# Nanobody side chains at the surface of a sulfur carrier protein

The target was the molybdopterin synthase sulfur carrier subunit from Heyndrickxia.

Target sequence: MIKVMLFAQLREQVGEAEIKIDAFEGSVKDLLDYLLEKYSLLNIENLMIAVNEEFSPTDTVLQKGDVVALIPPVSGG

Starting nanobody, numbered sequentially along the chain: QVQLVESGGGLVQAGGSLRLSCAASGRINDDYIIGWFRQAPGKEREIVGAISWGLGVTYYADSVRGRVTISRDYAQNTVYLQMNSLKPEDTAVYYCAAAIILTYEQLHDTGAWDYWGQGTQVTVSS

Computed backbone of the complex, before any changes:
């Protein structure tokens, strides 16, 4: 199980502050692709990613129990 | 309009510990990332680590991972760099920096950082 924490416009687009995903396998990039399709998200470029409270690149491979934070730019425009 | 002042540098023996402070004056809001950089003689300035002021999310360079901890004191407007198990190769001038950083790659780009402190010398004797 992976927990995804959503901030700013991502939280508003999804309608929740967090999402739990059972049995996810893949990288942060794979996670972003999954979320884009499932929630029809817009303007998700320029995200800062954190995994387990550490800034991380998008090719980070996710493991069971990881907490992923998706942090969009604050000036969200 | 952010001013950063480092302190806590000095001479320490190999294997020892040191805590650096970066005191900010001016407005640091939740959007800022505060970073620690270092520059050894003859080398380029490199990131040591960083912390998000608002979220407390951290980053540590591989060369120091496991030996340093970055924390913040919201009330004192200060960021700390705790360094343990110090080695002679940690000898450098340590700089505090601040910016709104948008990508992971920008953490490593000194040109992406807007405000810099004057630096504090850390010398690790063998």
């Amino acid at each position: 199980m992976i927990k995804v924490m959503l901030f700013a416009q991502l939280r508003e687009q999804v309608g929740e502050a967090e999402i739990k995903i059972d049995a996810f396998e893949g990288s942060v990039k794979d996670l972003l692709d999954y979320l884009l399709e499932k929630y029809s998200l817009l303007n998700i470029e320029n995200l800062m990613i954190a995994v387990n409270e550490e800034f991380s690149p998008t090719d980070t491979v996710l493991q069971k129990g990881d907490v992923v934070a998706l942090i969009p730019p604050v000036s969200g425009g | 309009q952010v001013q950063l002042v480092e302190s806590g540098g000095g001479l320490v023996q190999a294997g020892g510990s040191l805590r650096l402070s970066c005191a900010a004056s001016g407005r640091i809001n939740d959007d800022y990332i505060i970073g620690w950089f270092r520059q050894a003689p003859g080398k380029e300035r490199e990131i040591v680590g960083a912390i998000s002021w608002g979220l407390g999310v951290t980053y540590y360079a591989d060369s120091v991972r496991g030996r340093v901890t970055i924390s913040r004191d919201y009330a004192q407007n200060t960021v700390y760099l705790q360094m343990n198990s110090l080695k002679p190769e940690d000898t450098a001038v340590y700089y505090c920096a601040a910016a709104i950083i948008l990508t992971y790659e920008q953490l490593h780009d000194t040109g992406a950082w807007d405000y810099w402190g004057q630096g504090t010398q850390v010398t690790v004797s063998s």

All structures and binding changes described here were computed, and none was measured in the lab.

## CDR2, CDR1 and the target's Phe55

The first mutant was Ser52Thr/Thr58Gly/Tyr59Arg, in the binder's CDR2. Ser52 and Tyr59 had packed against the target's Phe55, while Thr58 had made backbone-to-backbone hydrogen bonds with its Glu53 and Phe55. The model said this combination greatly weakened the interface, so the starting design remained the incumbent. No reliable pose emerged. Flexible glycine may have loosened the backbone pairing, and charged arginine may have suited the phenyl ring poorly, but the changes were not tested separately.

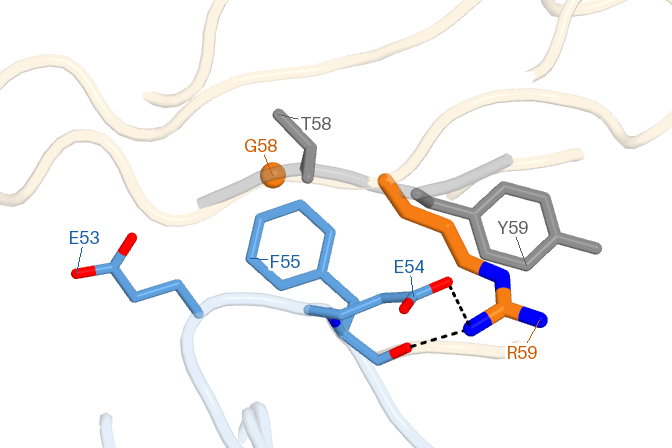
Thr58Gly and Tyr59Arg near the target's Glu53, Glu54 and Phe55, with old side chains in gray, new ones in orange and target residues in blue. These views use one predicted model apiece and draw its polar contacts as dashes; a bond that most other predictions lack is treated as absent in the text.

Trp53Leu replaced a CDR2 residue that had no consistent contact with the target. Under this change, predicted affinity held steady, and the incumbent stayed. Leucine found no partner either, suggesting that the large ring contributed little to the interface.

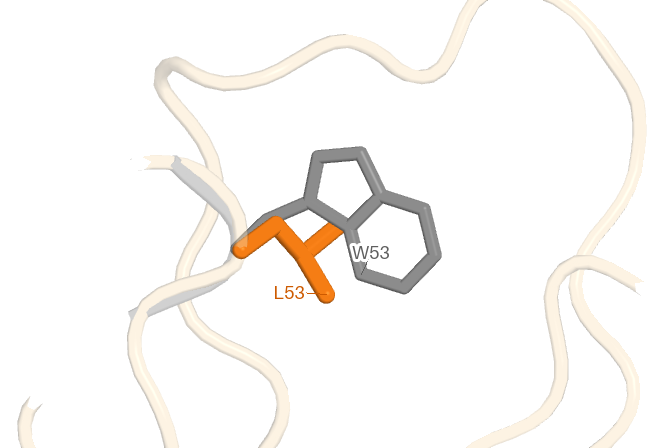
Trp53Leu, with no target residue near enough to be drawn.

Leu55Val/Val57Met/Tyr104Ala involved both CDR2 and CDR3. The binder's Leu55 had touched the target's Ile71, Val57 had rested on its Ala50, Glu53, Glu54 and Phe55, and Tyr104 had covered its Phe55, Ser56 and Pro57. Due to these changes, the modelled interaction was severely undermined, and the mutant was dropped. The model could not place it with confidence. Shortening two side chains while lengthening another plausibly spoiled the fit in several places.

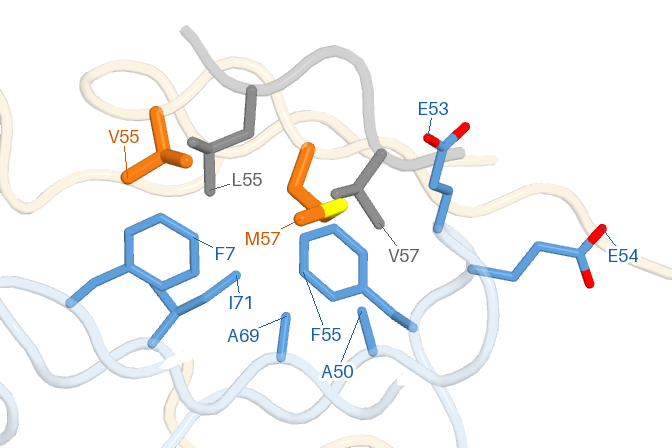
Val57Met and Leu55Val beside target residues including Phe7, Ala50, Phe55 and Ile71.

Ile33Pro altered a CDR1 residue that had leaned on the target's Phe55. This change was expected to weaken the complex and was not kept. The resulting pose was too uncertain to interpret. Proline restricts the backbone and lacks an amide hydrogen, so it may have distorted the loop as well as removing isoleucine's packing.

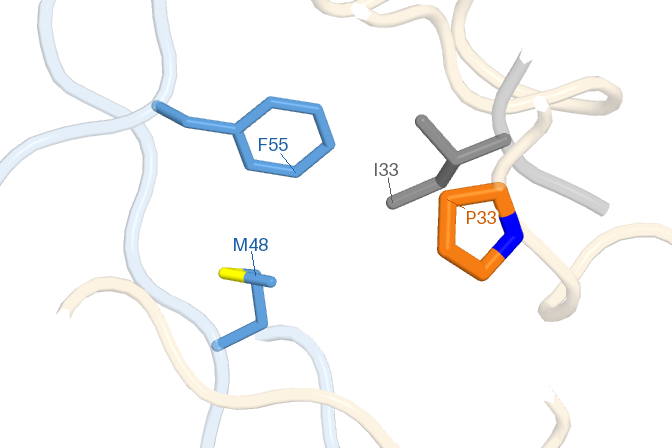
Ile33Pro near the target's Met48 and Phe55.

## CDR3 and the target's loops

Ile101Phe changed a CDR3 residue that had only grazed the target's Met48. The model said it strengthened the interface, and this mutant became the incumbent. Phe101 packed against the target's Asn46, Leu47, Met48, Pro72 and Pro73. The binder's Thr103 also reached Asn46, although its Ser52 lost touch with Phe55. Aromatic rings pack well against methionine and proline, and this one apparently bridged two target loops that isoleucine could not span.

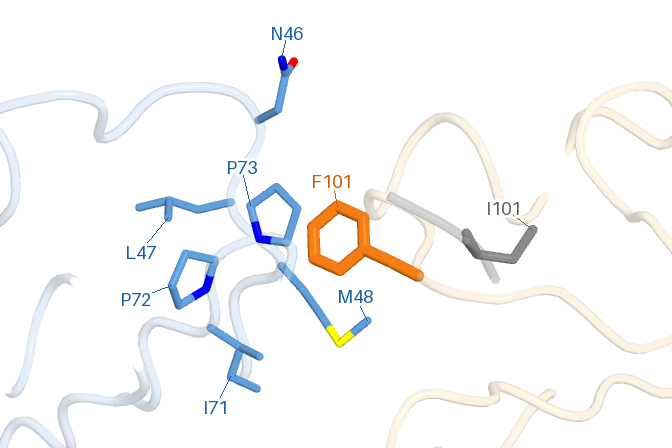
Ile101Phe among the target's Asn46, Leu47, Met48, Ile71, Pro72 and Pro73.

Thr103Ile came next, at the binder position now resting on the target's Asn46. Under this change, computed affinity went up, and it joined Phe101 in the incumbent. Ile103 kept the Asn46 contact and extended to the target's Leu47. Both side chains branch at the beta carbon, but isoleucine is longer and entirely nonpolar, which probably made it the better neighbor for a leucine.

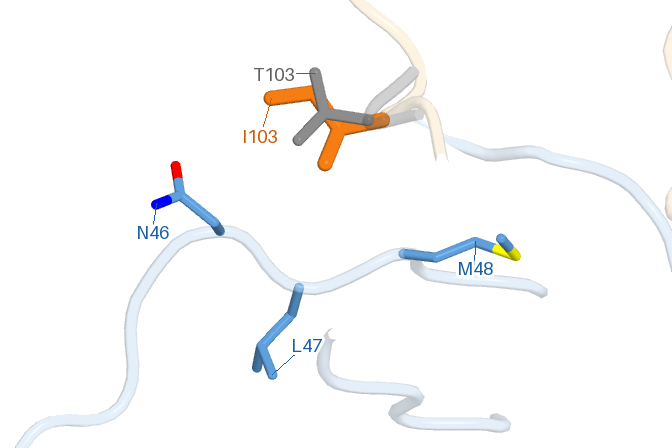
Thr103Ile beside the target's Asn46, Leu47 and Met48.

Leu107Met exchanged a CDR3 side chain that lay against the target's Phe55 in the incumbent. Due to this swap, the predicted interaction was undermined, so leucine was retained. Methionine still touched Phe55, and the contacts alone did not explain the loss. Its more flexible, unbranched chain may have fitted the ring less snugly.

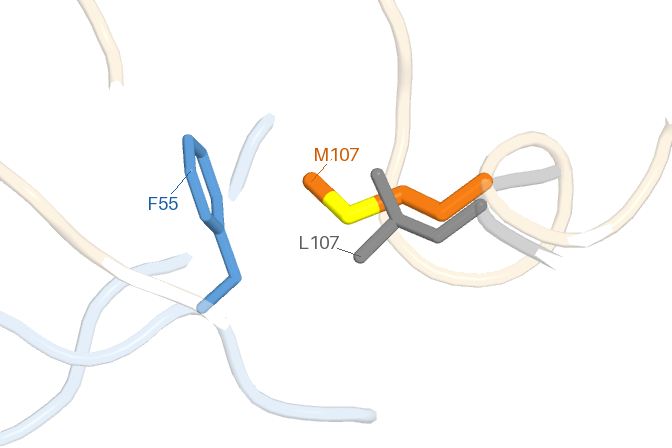
Leu107Met next to the target's Phe55.

Tyr104Ala was then tried alone, removing the binder ring that had covered the target's Phe55, Ser56 and Pro57. It was expected to weaken the complex, and the incumbent stood. Alanine touched the same residues. The binder's Glu105 gained contact with the target's Pro57 and a hydrogen bond to the backbone of its Thr58, while the binder's Val57 lost the target's Glu53. A methyl group buries far less surface than tyrosine, and the new contacts apparently did not compensate.

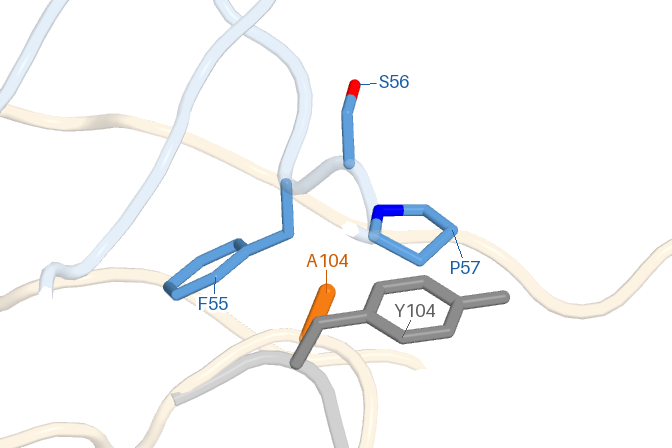
Tyr104Ala against the target's Phe55, Ser56 and Pro57.

Phe101Ser put a small polar residue in place of the binder ring that had packed on the target's Asn46, Met48, Pro72 and Pro73. The model said this weakened the interface, so Phe101 stayed. Serine kept only Pro73 from that set and hydrogen-bonded to the backbone of the target's Val74. The binder's Ile33 also lost its contacts with Met48 and Phe55. The hydrogen bond seemed a poor trade for broad nonpolar packing.

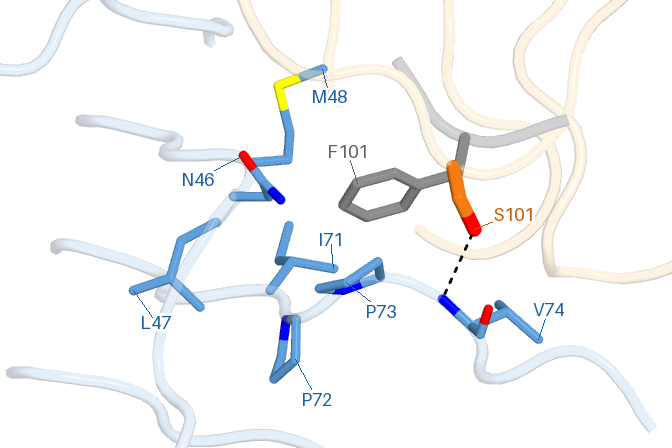
Phe101Ser near target residues including Asn46, Met48, Pro72, Pro73 and Val74.

Gln106Glu added a negative charge at a CDR3 position with no lasting target contact. Under this change, modelled affinity was about the same, and it was not adopted. Glutamate also stayed clear of the target, so its charge presumably met nothing to attract or repel.

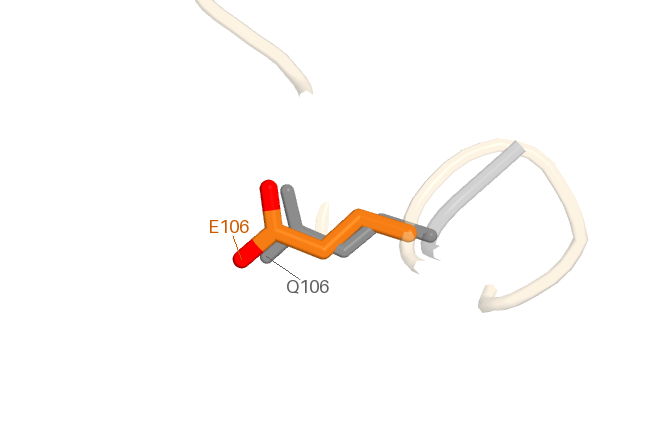
Gln106Glu, with no target residue within drawing range.

Ala112Glu introduced the same charge farther along CDR3, where alanine had made no regular contact with the target. The predicted interaction was undisturbed, and the incumbent kept its place. Glu112 likewise gained no partner, probably leaving its carboxylate in solvent.

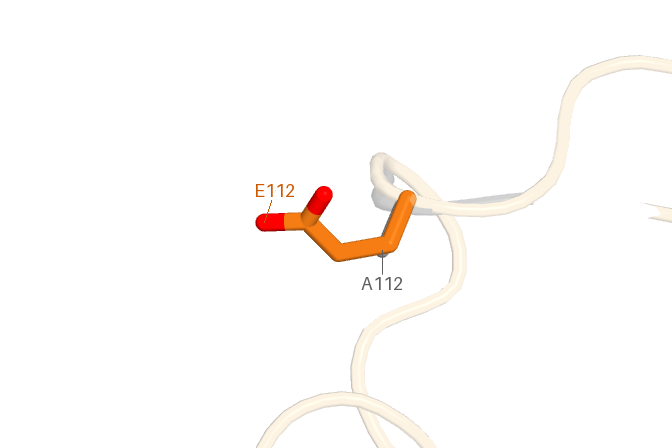
Ala112Glu, which lies too far from the target for any target residue to appear.

## The CDR loops across the binding face

Leu55Ile/Phe101Gly/Tyr104Trp altered three contacting residues. The binder's Leu55 had packed on the target's Phe7 and Ile71, Phe101 on its Asn46, Met48, Pro72 and Pro73, and Tyr104 on its Phe55, Ser56 and Pro57. The combination was expected to weaken the complex and was discarded. Ile55 and Trp104 preserved their predecessors' contacts, but Gly101 merely brushed Pro73. The target's Met48 gained the binder's Leu107 and lost its Ile33. Removing the ring at 101 was a likely cause, given the serine result, though the other changes could not be judged individually.

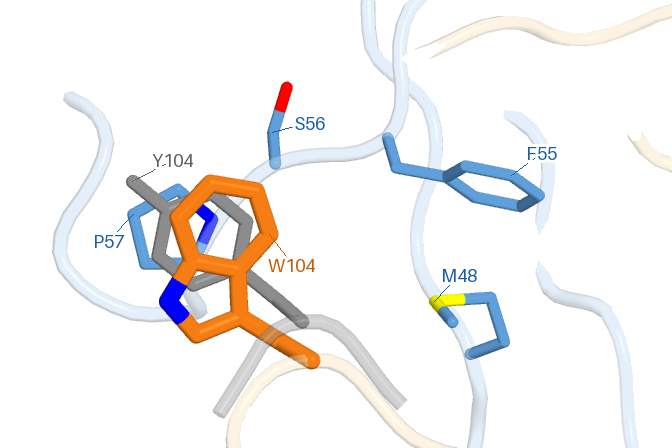
Tyr104Trp beside the target's Met48, Phe55, Ser56 and Pro57.

Gly56Ser added a small side chain in CDR2, where glycine had made only glancing contact with the target's Glu53. The model said it left the interface intact, and the incumbent was unchanged. Serine came no nearer to real packing, so this peripheral site appeared to have room for a hydroxyl but little use for it.

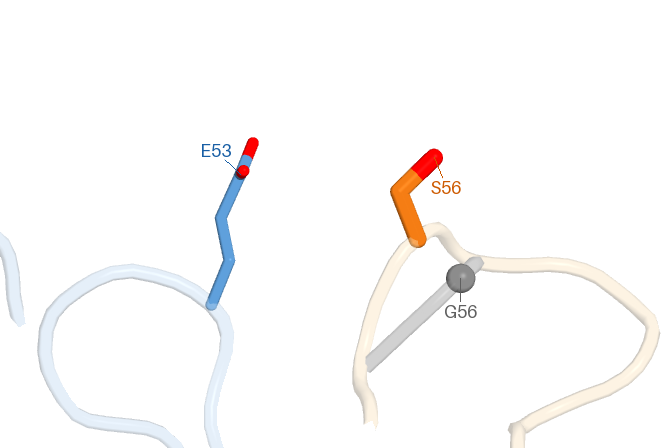
Gly56Ser near the target's Glu53.

Tyr59Val/Tyr104Ser/Leu107Tyr changed three binder residues that had all touched the target's Phe55, with Tyr104 also covering Ser56 and Pro57. Under these changes, predicted affinity fell sharply, and the mutant was set aside. The binder shifted on the target. Val59 now met the target's Met48, Ala50, Glu54 and Phe55, Tyr107 met Met48 and Phe55, and Ser104 hydrogen-bonded to the backbone of the target's Leu47 and Ile49. The binder's Ile33, Leu55 and Val57 lost Phe55, Ile71 and Ala50, respectively, while new contacts formed elsewhere. Reshaping so much of the surface around Phe55 probably cost the original fit, however well connected the new pose looked.

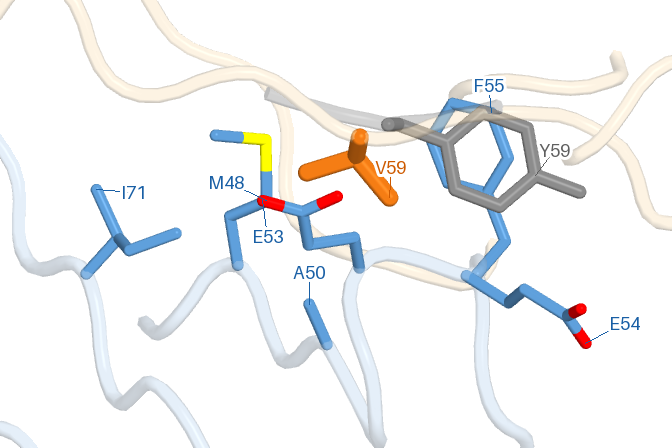
Tyr59Val, with the old binder laid onto the new pose, near target residues including Met48, Ala50, Glu54 and Phe55.

Asp31Arg reversed the charge of a CDR1 residue that had rested against the target's Val74. The computed interaction was essentially undisturbed, so aspartate stayed. Arginine kept Val74, added the target's Ile71 and hydrogen-bonded to the backbone of its Pro72. Why this brought no gain was unclear, although the cost of ordering a long, well-hydrated side chain may have offset the benefit.

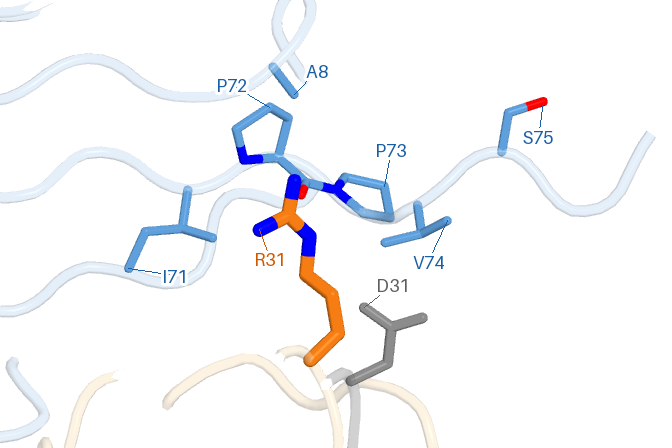
Asp31Arg beside target residues including Ile71, Pro72, Pro73 and Val74.

Phe101Ile restored the binder's original residue in place of the ring that had contacted the target's Asn46, Met48, Pro72 and Pro73. It was expected to weaken the complex greatly, and Phe101 was retained. Isoleucine packed only on the target's Pro73 and Val74. Since it fared worse even than serine, neither bulk nor hydrophobicity alone explained this position. The reach and flat shape of the ring probably mattered.

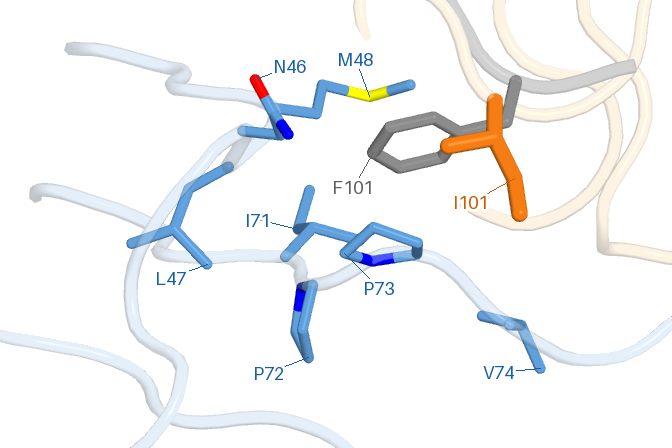
Phe101Ile near target residues including Asn46, Met48, Pro72, Pro73 and Val74.

Ile33Thr/Gly56Arg/Phe101Ser touched all three CDRs. The binder's Ile33 had packed on the target's Met48 and Phe55, Gly56 had skimmed its Glu53, and Phe101 had spanned its Asn46, Met48, Pro72 and Pro73. The model said the combination weakened the interface, and it was not carried forward. Thr33 kept only Phe55, and Arg56 scarcely reached Glu53 despite their opposite charges. Ser101 again touched Pro73 and bonded to the Val74 backbone, while the binder's Ile103 lost Asn46. Phe101Ser had been unfavorable alone and may have accounted for the decline.

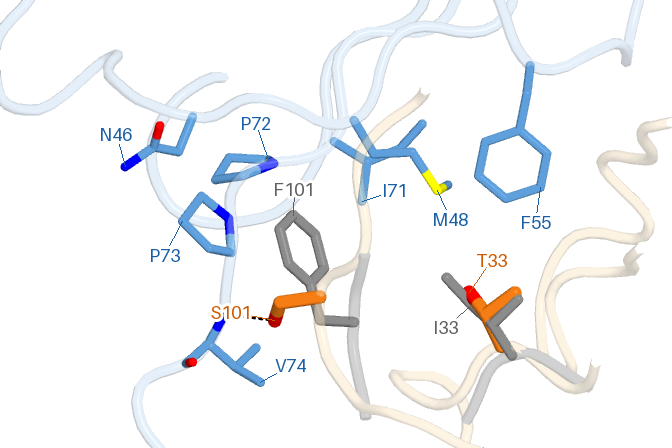
Phe101Ser and Ile33Thr near target residues including Met48, Phe55, Pro73 and Val74.

Val57Ile/His108Arg/Ala112Glu combined one CDR2 change with two in CDR3. The binder's Val57 had packed on the target's Ala50, Glu53, Glu54 and Phe55, whereas His108 and Ala112 had no persistent contacts. Under these changes, predicted affinity went up, and all three entered the incumbent. Ile57 touched the same residues as valine, and Arg108 and Glu112 remained off the interface. Isoleucine's extra carbon may have filled the site better, or the charges may have steadied CDR3. Ala112Glu alone had made little difference, but neither of the other changes was isolated, so the credit stayed with the combination.

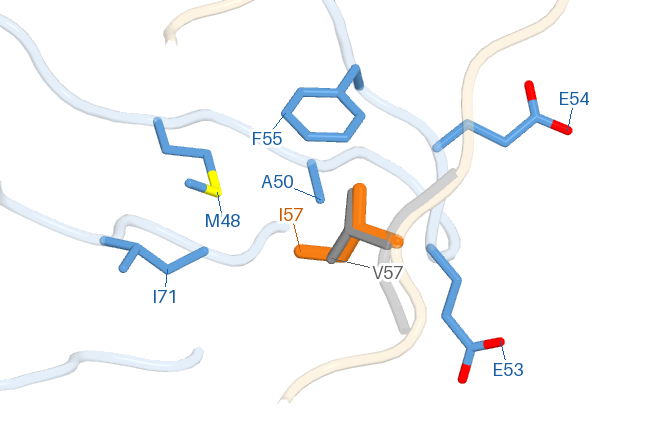
Val57Ile beside target residues including Ala50, Glu53, Glu54 and Phe55.

## The whole interface

The best design carried Val57Ile/Ile101Phe/Thr103Ile/His108Arg/Ala112Glu. It was predicted to bind far better than the starting nanobody, although its modelled interface was only moderately confident.

Final sequence: QVQLVESGGGLVQAGGSLRLSCAASGRINDDYIIGWFRQAPGKEREIVGAISWGLGITYYADSVRGRVTISRDYAQNTVYLQMNSLKPEDTAVYYCAAAIFLIYEQLRDTGEWDYWGQGTQVTVSS

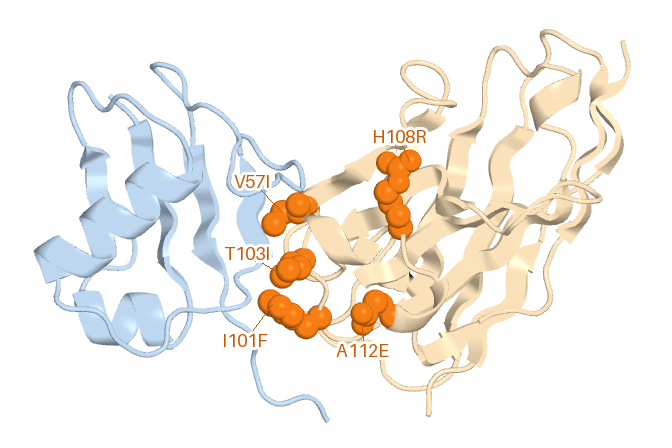
The final complex, with the target in pale blue, the binder in pale orange and the side chains that differ from the start as orange spheres.

The predictions favored enclosing the target's Phe55 with nonpolar and aromatic side chains, supplied by the binder's Ile33, Ile57, Tyr59, Tyr104 and Leu107. Tyrosine did better than alanine at 104, and leucine better than methionine at 107. Alongside this cluster, the binder's Thr58 paired its backbone with the target's Glu53 and Phe55, and the binder's Leu55 packed on the target's Phe7 and Ile71.

The clearest predicted gains came from covering the target's Asn46 to Met48 and Ile71 to Pro73. That surface favored an aromatic ring at binder position 101, supported by a branched hydrophobic residue at 103. Binder positions 31, 53, 56, 106 and 112 tolerated the single changes tried but offered no clear gain from them.

The predictions argued against proline at 33, against losing the rings at 101 or 104, and against remodelling several neighbors of the target's Phe55 at once. On this target, they favored broad, well-shaped packing over added hydrogen bonds.